# Reading an antibody interface on a DUF4258 protein

We start with an antibody Fv, modelled against a DUF4258 domain-containing protein from Bacillota. Every structure and binding outcome we discuss is a computed prediction, not a measurement.

The target: MLFDIDDIRRALQEDNIQWSGHVLTRMQQREIKVKDVIKCVLSGEIIEYYSSDYPFPSCLIAGRCDNDKVLHVVCSLGEGNVWMITAYYPNTNEWLEDFKTRRR

The starting design: VH: QVQLVQSGAEVKETGESLNISCKVSGNINAMDSTSWVRQMPGNGLEWMGRIYIGFGKSNYRPSFQGHVTISADKSTSTAYLQWRSLKASDTAMYYCARPDSGGDDSGVSENTFTIWGQGTMVTVSS VL: EIVMTQSPLTLPVTPGAPASISCRSSQSLIKYDGDNYLDWYLQKPGQSPQLLIYLASNRFSGVPDRFSGSGSGTDFTLKISRVEAEDVGVYYCMQTAHNHDFGQGTRLEIK

The predicted pose of the binder on its target:
Amino acid sequence: MLFDIDDIRRALQEDNIQWSGHVLTRMQQREIKVKDVIKCVLSGEIIEYYSSDYPFPSCLIAGRCDNDKVLHVVCSLGEGNVWMITAYYPNTNEWLEDFKTRRR
Amino acid sequence: QVQLVQSGAEVKETGESLNISCKVSGNINAMDSTSWVRQMPGNGLEWMGRIYIGFGKSNYRPSFQGHVTISADKSTSTAYLQWRSLKASDTAMYYCARPDSGGDDSGVSENTFTIWGQGTMVTVSS
Amino acid sequence: EIVMTQSPLTLPVTPGAPASISCRSSQSLIKYDGDNYLDWYLQKPGQSPQLLIYLASNRFSGVPDRFSGSGSGTDFTLKISRVEAEDVGVYYCMQTAHNHDFGQGTRLEIK
Repeated sequence: MLFDIDDIRRALQEDNIQWSGHVLTRMQQREIKVKDVIKCVLSGEIIEYYSSDYPFPSCLIAGRCDNDKVLHVVCSLGEGNVWMITAYYPNTNEWLEDFKTRRR
Repeated sequence: QVQLVQSGAEVKETGESLNISCKVSGNINAMDSTSWVRQMPGNGLEWMGRIYIGFGKSNYRPSFQGHVTISADKSTSTAYLQWRSLKASDTAMYYCARPDSGGDDSGVSENTFTIWGQGTMVTVSS
Repeated sequence: EIVMTQSPLTLPVTPGAPASISCRSSQSLIKYDGDNYLDWYLQKPGQSPQLLIYLASNRFSGVPDRFSGSGSGTDFTLKISRVEAEDVGVYYCMQTAHNHDFGQGTRLEIK
């Protein structure tokens, strides 16, 4: 096991979270606020791991934000920080209605 | 603005070692990697591999693994491409390239090469 | 590694005419966020490559609006609505979903 959700939450609580201009810009375009990402991580679960991602392995977290919408957050854990990679609202074209199971 | 300045052209013989450099100047994001791209004479572009200078972590296209070394010096913000023993087939133009995810156009992903060095021509005679 | 295939490899164009370049990938370039991780670059004669289009369809800052990108999954197109003399060079697509792979390049020439 690479890491679990509690490892990510610990880094968040210690304010060891890193954002790029790219991720913040894409969030703004998708009408996703930093608070929504934080809520997703605090209430959600890791639904996929990307162990081959570089420089650090990453994961996909599914969790709720405002209005009970499900948000997807991709982040990695490395060098004592959580690195935010992307965030988006999943759609039913690629996910079942739980937004945690991929459609085949 | 982030800039990439590469070391000068090299004329070498088969079997010699070589180290070429790419100095990254400006305000850099640690998660922006620096890649090396090869262009053989008359041919297209080939991604060789990358390094995250701040972490000292590198990965390679499989065909280049073991044939070159990509390294960095954090204190000078410089990436290196190194050969232990050059072959004539190493004759090429070598570019370094990287994103600038903290730059003016922040919609560009961390995987996109927004900034390129000027190129280092390496000529290897047999 | 993802095979990137461009066509045509050489594209002679009359000044002012439109141009279209195709790029196909051996795998889908759609990642978990639904974006297509495909860039377009131009290498003008004697110069380093420069970014034109990122994420399949977004023009990079400073790129003229006569350049446009489209496509999804495995099929992508770069279009130039009216070719100008300064557009001469080699155009490369590059997948960015799984490391990086360039297409072979398309040489645009003024005839």

Antibody residues carry H: for heavy or L: for light and are numbered sequentially along each chain. Unprefixed residues, such as histidine H22, are the target's.

CDR-H1 and CDR-H2 sit on a largely aromatic patch formed by Y54, P55, F56 and W83. CDR-H3 hydrogen-bonds to S20, G21 and H22, at the start of a helix. In CDR-L1, L:D33 and L:D35 meet that helix's arginines, R26 and R30, while L:Y32 lies against Y88 and its neighbours.

Each round mutates the best design so far, the incumbent, and is judged against it.

## Around the aromatic patch

Round 1, H:Y52Q + H:N59Y + L:I30M, is predicted to weaken binding sharply. H:Y52 had rested on Y54 and P55, and H:N59 on Y54, while L:I30 had no stable contact. The mutant cannot be placed reliably, so we can only suspect that removing one ring and adding another spoils the fit around Y54.

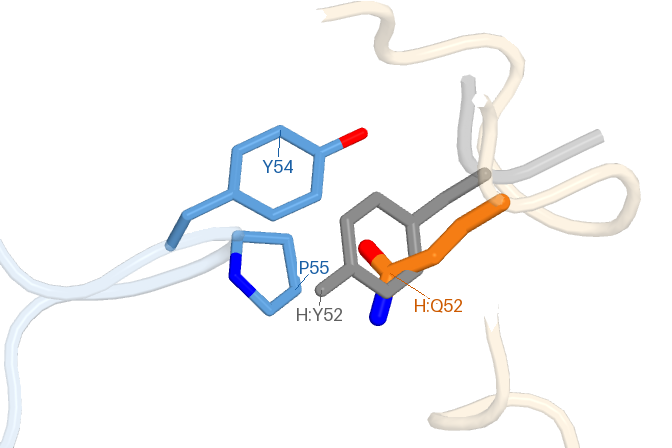
H:Y52Q beside Y54 and P55, with the old side chain gray, the new one orange and target residues blue. Here and below, any dashes link polar atoms that lie close in one sampled model; the text goes by what most predictions agree on, which may be fewer bonds.

In round 2, H:S58P + H:G107P, predicted binding is reduced. The backbone hydrogen bonds from these positions, to Y54 and H22 respectively, both disappear, although H:P107 now leans on T25. Proline restricts the backbone and has no amide hydrogen to donate, which may explain the loss.

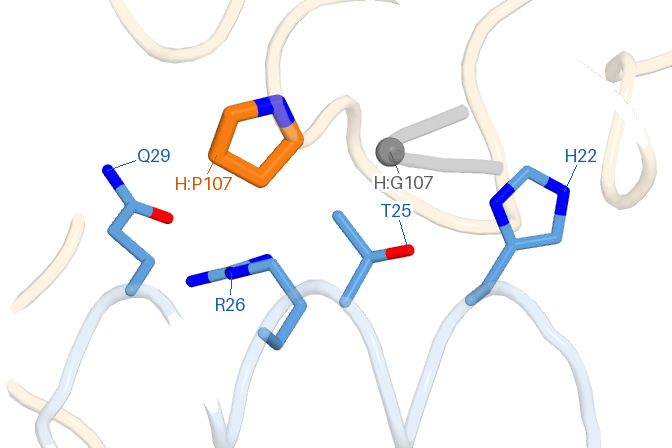
H:G107P with H22, T25, R26 and Q29.

Round 3 tries H:M31F + H:D104G and comes out behind in the prediction. H:F31 covers P55, F56 and W83 just as methionine did, and position H:104 makes no lasting contact either way. The contacts do not explain this result.

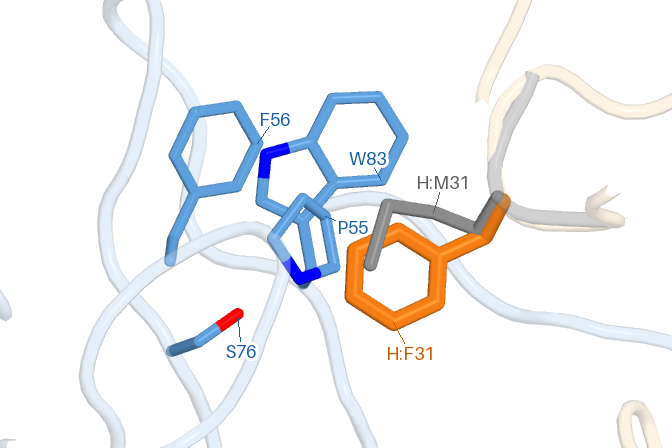
H:M31F with P55, F56, S76 and W83.

With H:F55H + L:D35G, round 4 gives a much poorer predicted binder. No trustworthy pose emerges. H:F55 had nestled among P55, F56, E79 and W83, and L:D35 had paired with both arginines. Either a more polar ring or the missing charge could be responsible.

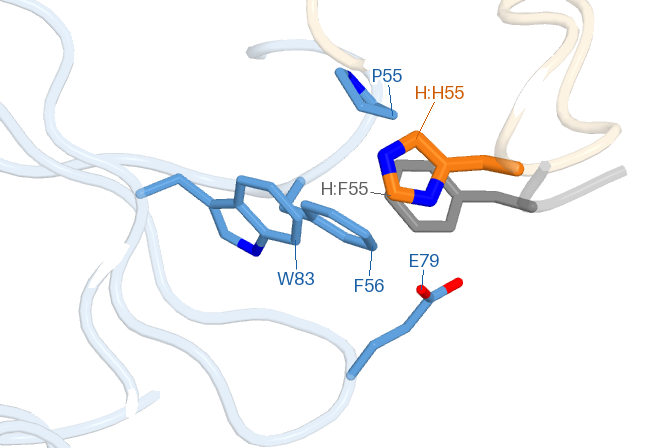
H:F55H with P55, F56, E79 and W83.

Round 5, H:F55T + H:K57R + L:D33E, scores below the incumbent. H:R57 gains a salt bridge to E79, and the longer L:E33 reaches R26 as well as R30. But the small H:T55 falls out of contact, and H:M31 leaves P55 and F56. Extra charge pairs apparently cannot replace that hydrophobic cover.

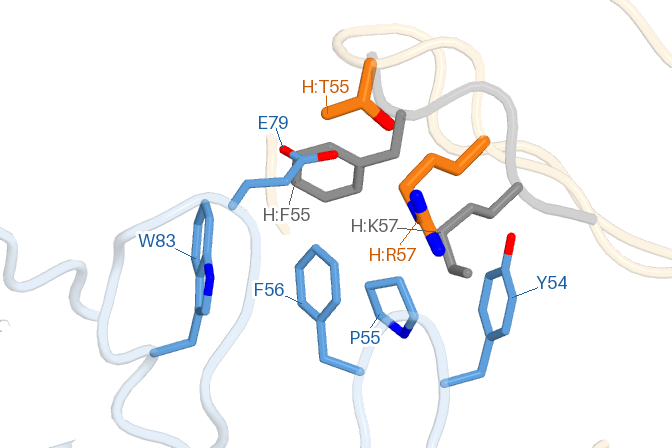
H:K57R and H:F55T with Y54, P55, F56, E79 and W83.

## The helix and its flanking surfaces

For round 6, H:S101T + H:G107A + L:Y32M, predicted binding is essentially unchanged. H:T101 loses the backbone bonds to G21 and H22, while H:A107 keeps its bond to H22. L:M32 still touches Y50 and Y88, but gives up V74, T86 and the hydrogen bond to Y88. Those starting contacts seem negotiable.

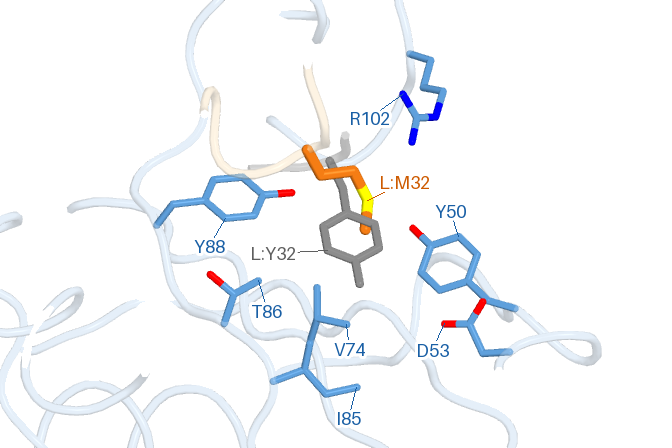
L:Y32M with Y50, V74, T86 and Y88.

Round 7, H:R50F + H:N59I + H:G107V, falls far behind in the prediction. The model offers no dependable pose. Hydrophobic side chains replace polar ones beside Y54, and a branched valine replaces the glycine that bonded to H22. Crowding is plausible, but we cannot locate it.

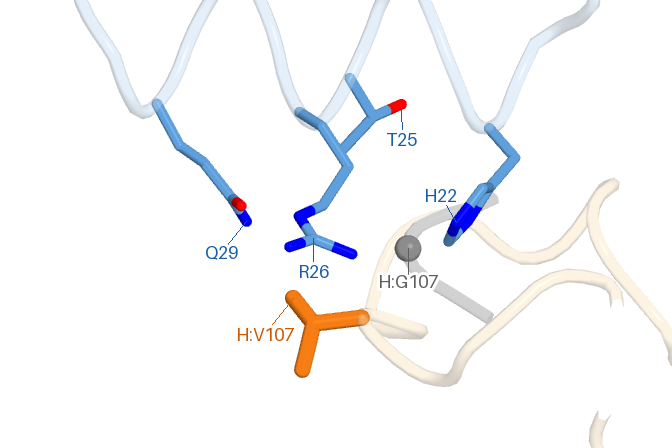
H:G107V with H22, T25, R26 and Q29.

Round 8, H:Y52F + H:S106N, is predicted to strengthen binding. H:F52 keeps the ring against Y54 and P55, suggesting that the hydroxyl is dispensable. H:N106 only grazes H22 and T25, and H:G107 loses its bond to H22, so the contacts offer no clear reason for the gain. Both mutations carry forward.

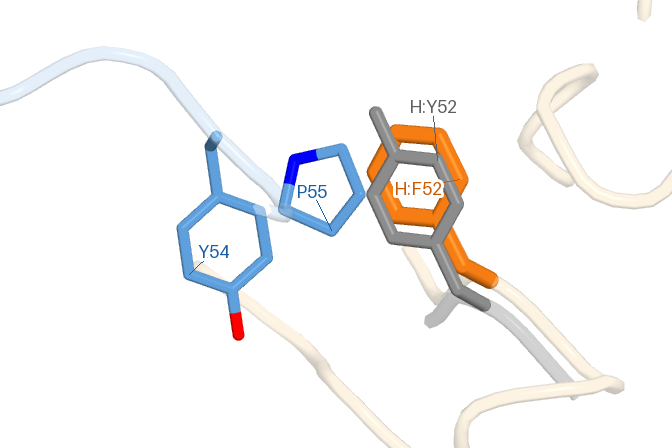
H:Y52F with Y54 and P55.

In round 9, H:S101Q + H:S109D + L:Y32P makes a better predicted binder. Positions H:101 and H:109 were only brushing the helix. Now H:Q101 makes a backbone hydrogen bond to H22, and H:D109 forms a salt bridge with R26, a natural partner for an acid. L:P32 trades the tyrosine's contacts for W95 and R102, including a backbone bond to W95. Any of these could help, and all three mutations enter the incumbent.

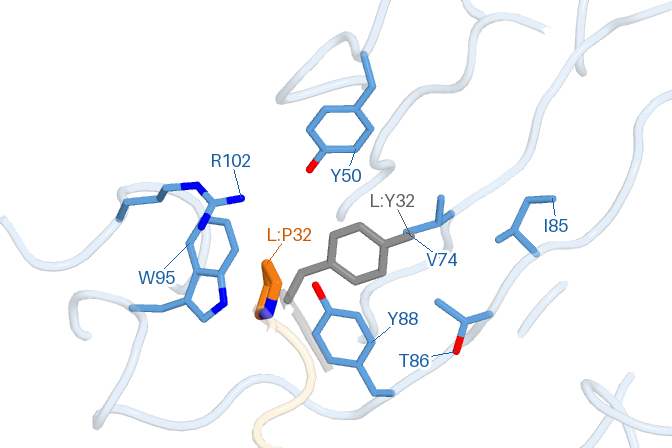
L:Y32P with Y50, Y88, W95 and R102.

## The arginines, CDR-L1 and CDR-H2

Round 10, H:F52K + L:D33G + L:Y37N, scores far below that incumbent. H:K52 still reaches Y54 and P55, but H:M31 and H:F55 both lose P55. L:G33 retains just a backbone bond to R30, where aspartate had bridged both arginines and touched Y88. L:N37 loses a marginal contact with R26. The lost ring and lost acid are both plausible causes.

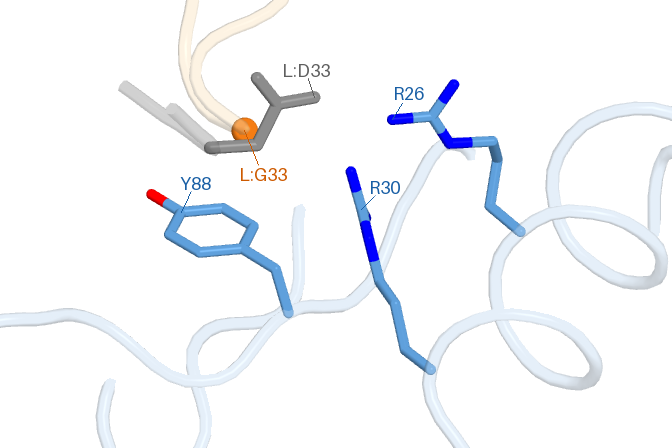
L:D33G with R26, R30 and Y88.

With H:D105N + H:V108G + L:P32S in round 11, predicted binding is improved. L:S32 keeps the W95 contacts, lets go of R102 and hydrogen-bonds to Y88, something its small hydroxyl-bearing side chain may suit. H:G108 gives up a backbone bond to H22, while H:D100 gains a hydrogen bond there. Position H:105 remains without a steady partner. The three carry forward and share the credit.

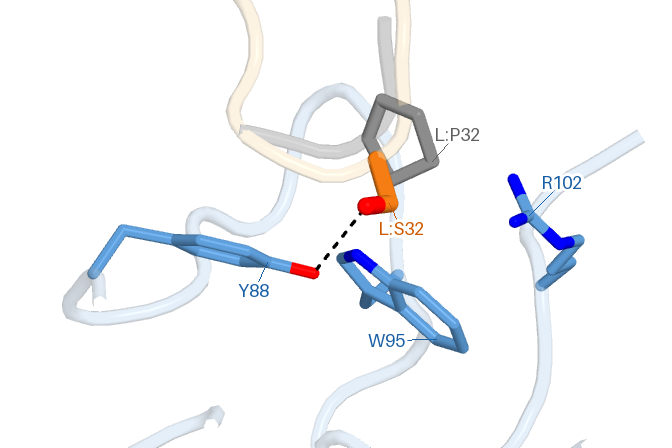
L:P32S with Y88, W95 and R102.

Round 12, H:F52R + H:S58A + H:D109I, greatly reduces predicted binding. H:R52 bonds to Y54 through the backbone but no longer stacks against it, and H:A30 and H:M31 lose their hold on much of the patch. H:I109 touches H22 but cannot pair with R26, while H:A58 stays peripheral. Again, a ring and an acid go together, so we cannot separate their effects.

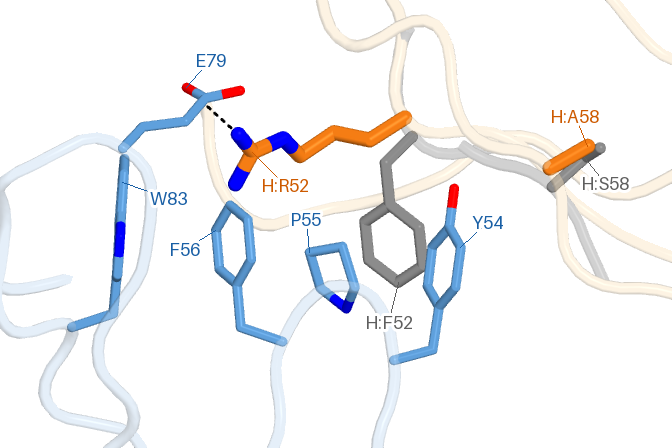
H:F52R and H:S58A with Y54, P55, F56, E79 and W83.

## CDR-H3 and its neighbouring loops

Round 13, H:G102L + H:G108Q, yields a poorer predicted binder. Both glycines skimmed the start of the helix, and the larger side chains add no firm contact. H:D100 loses its bond to H22, and CDR-H1 loses contacts with F56 and W83. Perhaps this loop needs glycine's flexibility to settle.

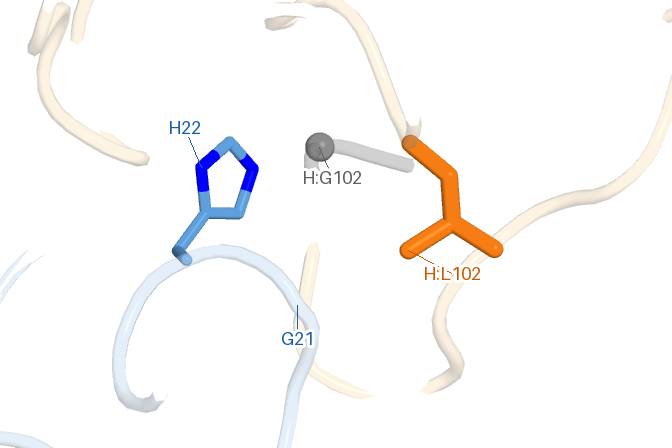
H:G102L with G21 and H22.

Round 14, H:R50H + H:F55V + H:P99Y, comes out far behind in the prediction. H:H50 remains marginal at Y54. H:V55 keeps P55, F56 and E79 but falls short of W83. H:Y99 presses against H22, while neighbouring H:D100 loses its hydrogen bond there. Reduced cover of the patch and a disturbed CDR-H3 may both contribute.

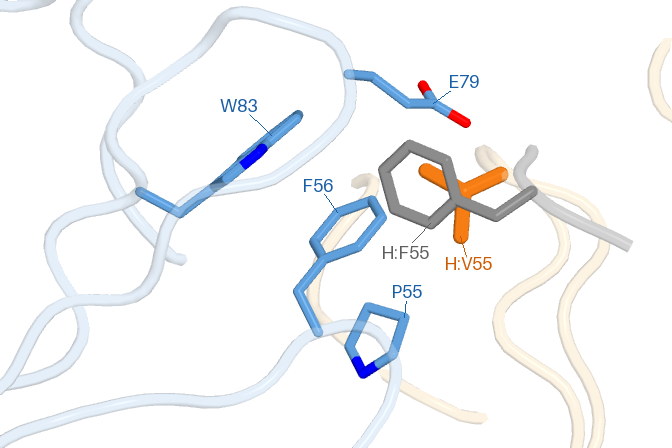
H:F55V with P55, F56, E79 and W83.

Round 15, H:G103T + L:D33I, is predicted to weaken binding. H:T103 stays at the fringe of the helix, though H:G102 gains a backbone bond to T25. L:I33 holds Y88 but cannot form the salt bridge to R30, and L:D35 loses R26. Poorer charge matching is a reasonable explanation.

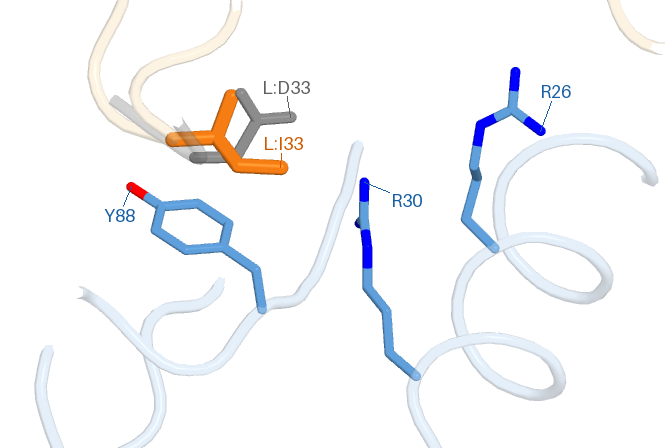
L:D33I with R26, R30 and Y88.

## The whole interface

The best design is the incumbent from round 11, a far better predicted binder than the start, with a confidently modelled interface. Overall, it carries H:Y52F + H:S101Q + H:D105N + H:S106N + H:V108G + H:S109D + L:Y32S.

Its sequence: VH: QVQLVQSGAEVKETGESLNISCKVSGNINAMDSTSWVRQMPGNGLEWMGRIFIGFGKSNYRPSFQGHVTISADKSTSTAYLQWRSLKASDTAMYYCARPDQGGDNNGGDENTFTIWGQGTMVTVSS VL: EIVMTQSPLTLPVTPGAPASISCRSSQSLIKSDGDNYLDWYLQKPGQSPQLLIYLASNRFSGVPDRFSGSGSGTDFTLKISRVEAEDVGVYYCMQTAHNHDFGQGTRLEIK

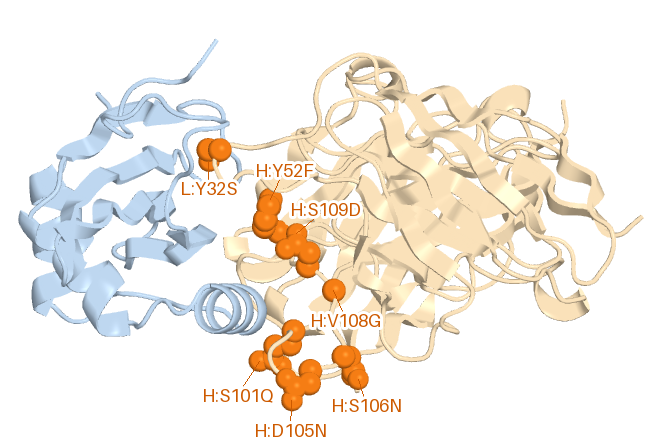
The final complex, with the target pale blue, the binder pale orange and side chains that differ from the start as orange spheres.

So what does this target want? Mutations always came in groups, so the lessons for single positions are inferences.

On Y54, P55, F56 and W83, the predictions favor hydrophobic cover: phenylalanine at H:52 and H:55, supported by H:A30 and H:M31. Facing R26 and R30, they favor aspartates at H:109, L:33 and L:35. Around H22, they favor a glycine-rich CDR-H3 that lets H:D100 hydrogen-bond. At L:32, they favor a small serine that reaches both Y88 and W95.

They argue against smaller or more polar replacements for the CDR-H2 rings, removing the acids that face the arginines, and putting proline or bulky side chains in place of the CDR-H3 glycines.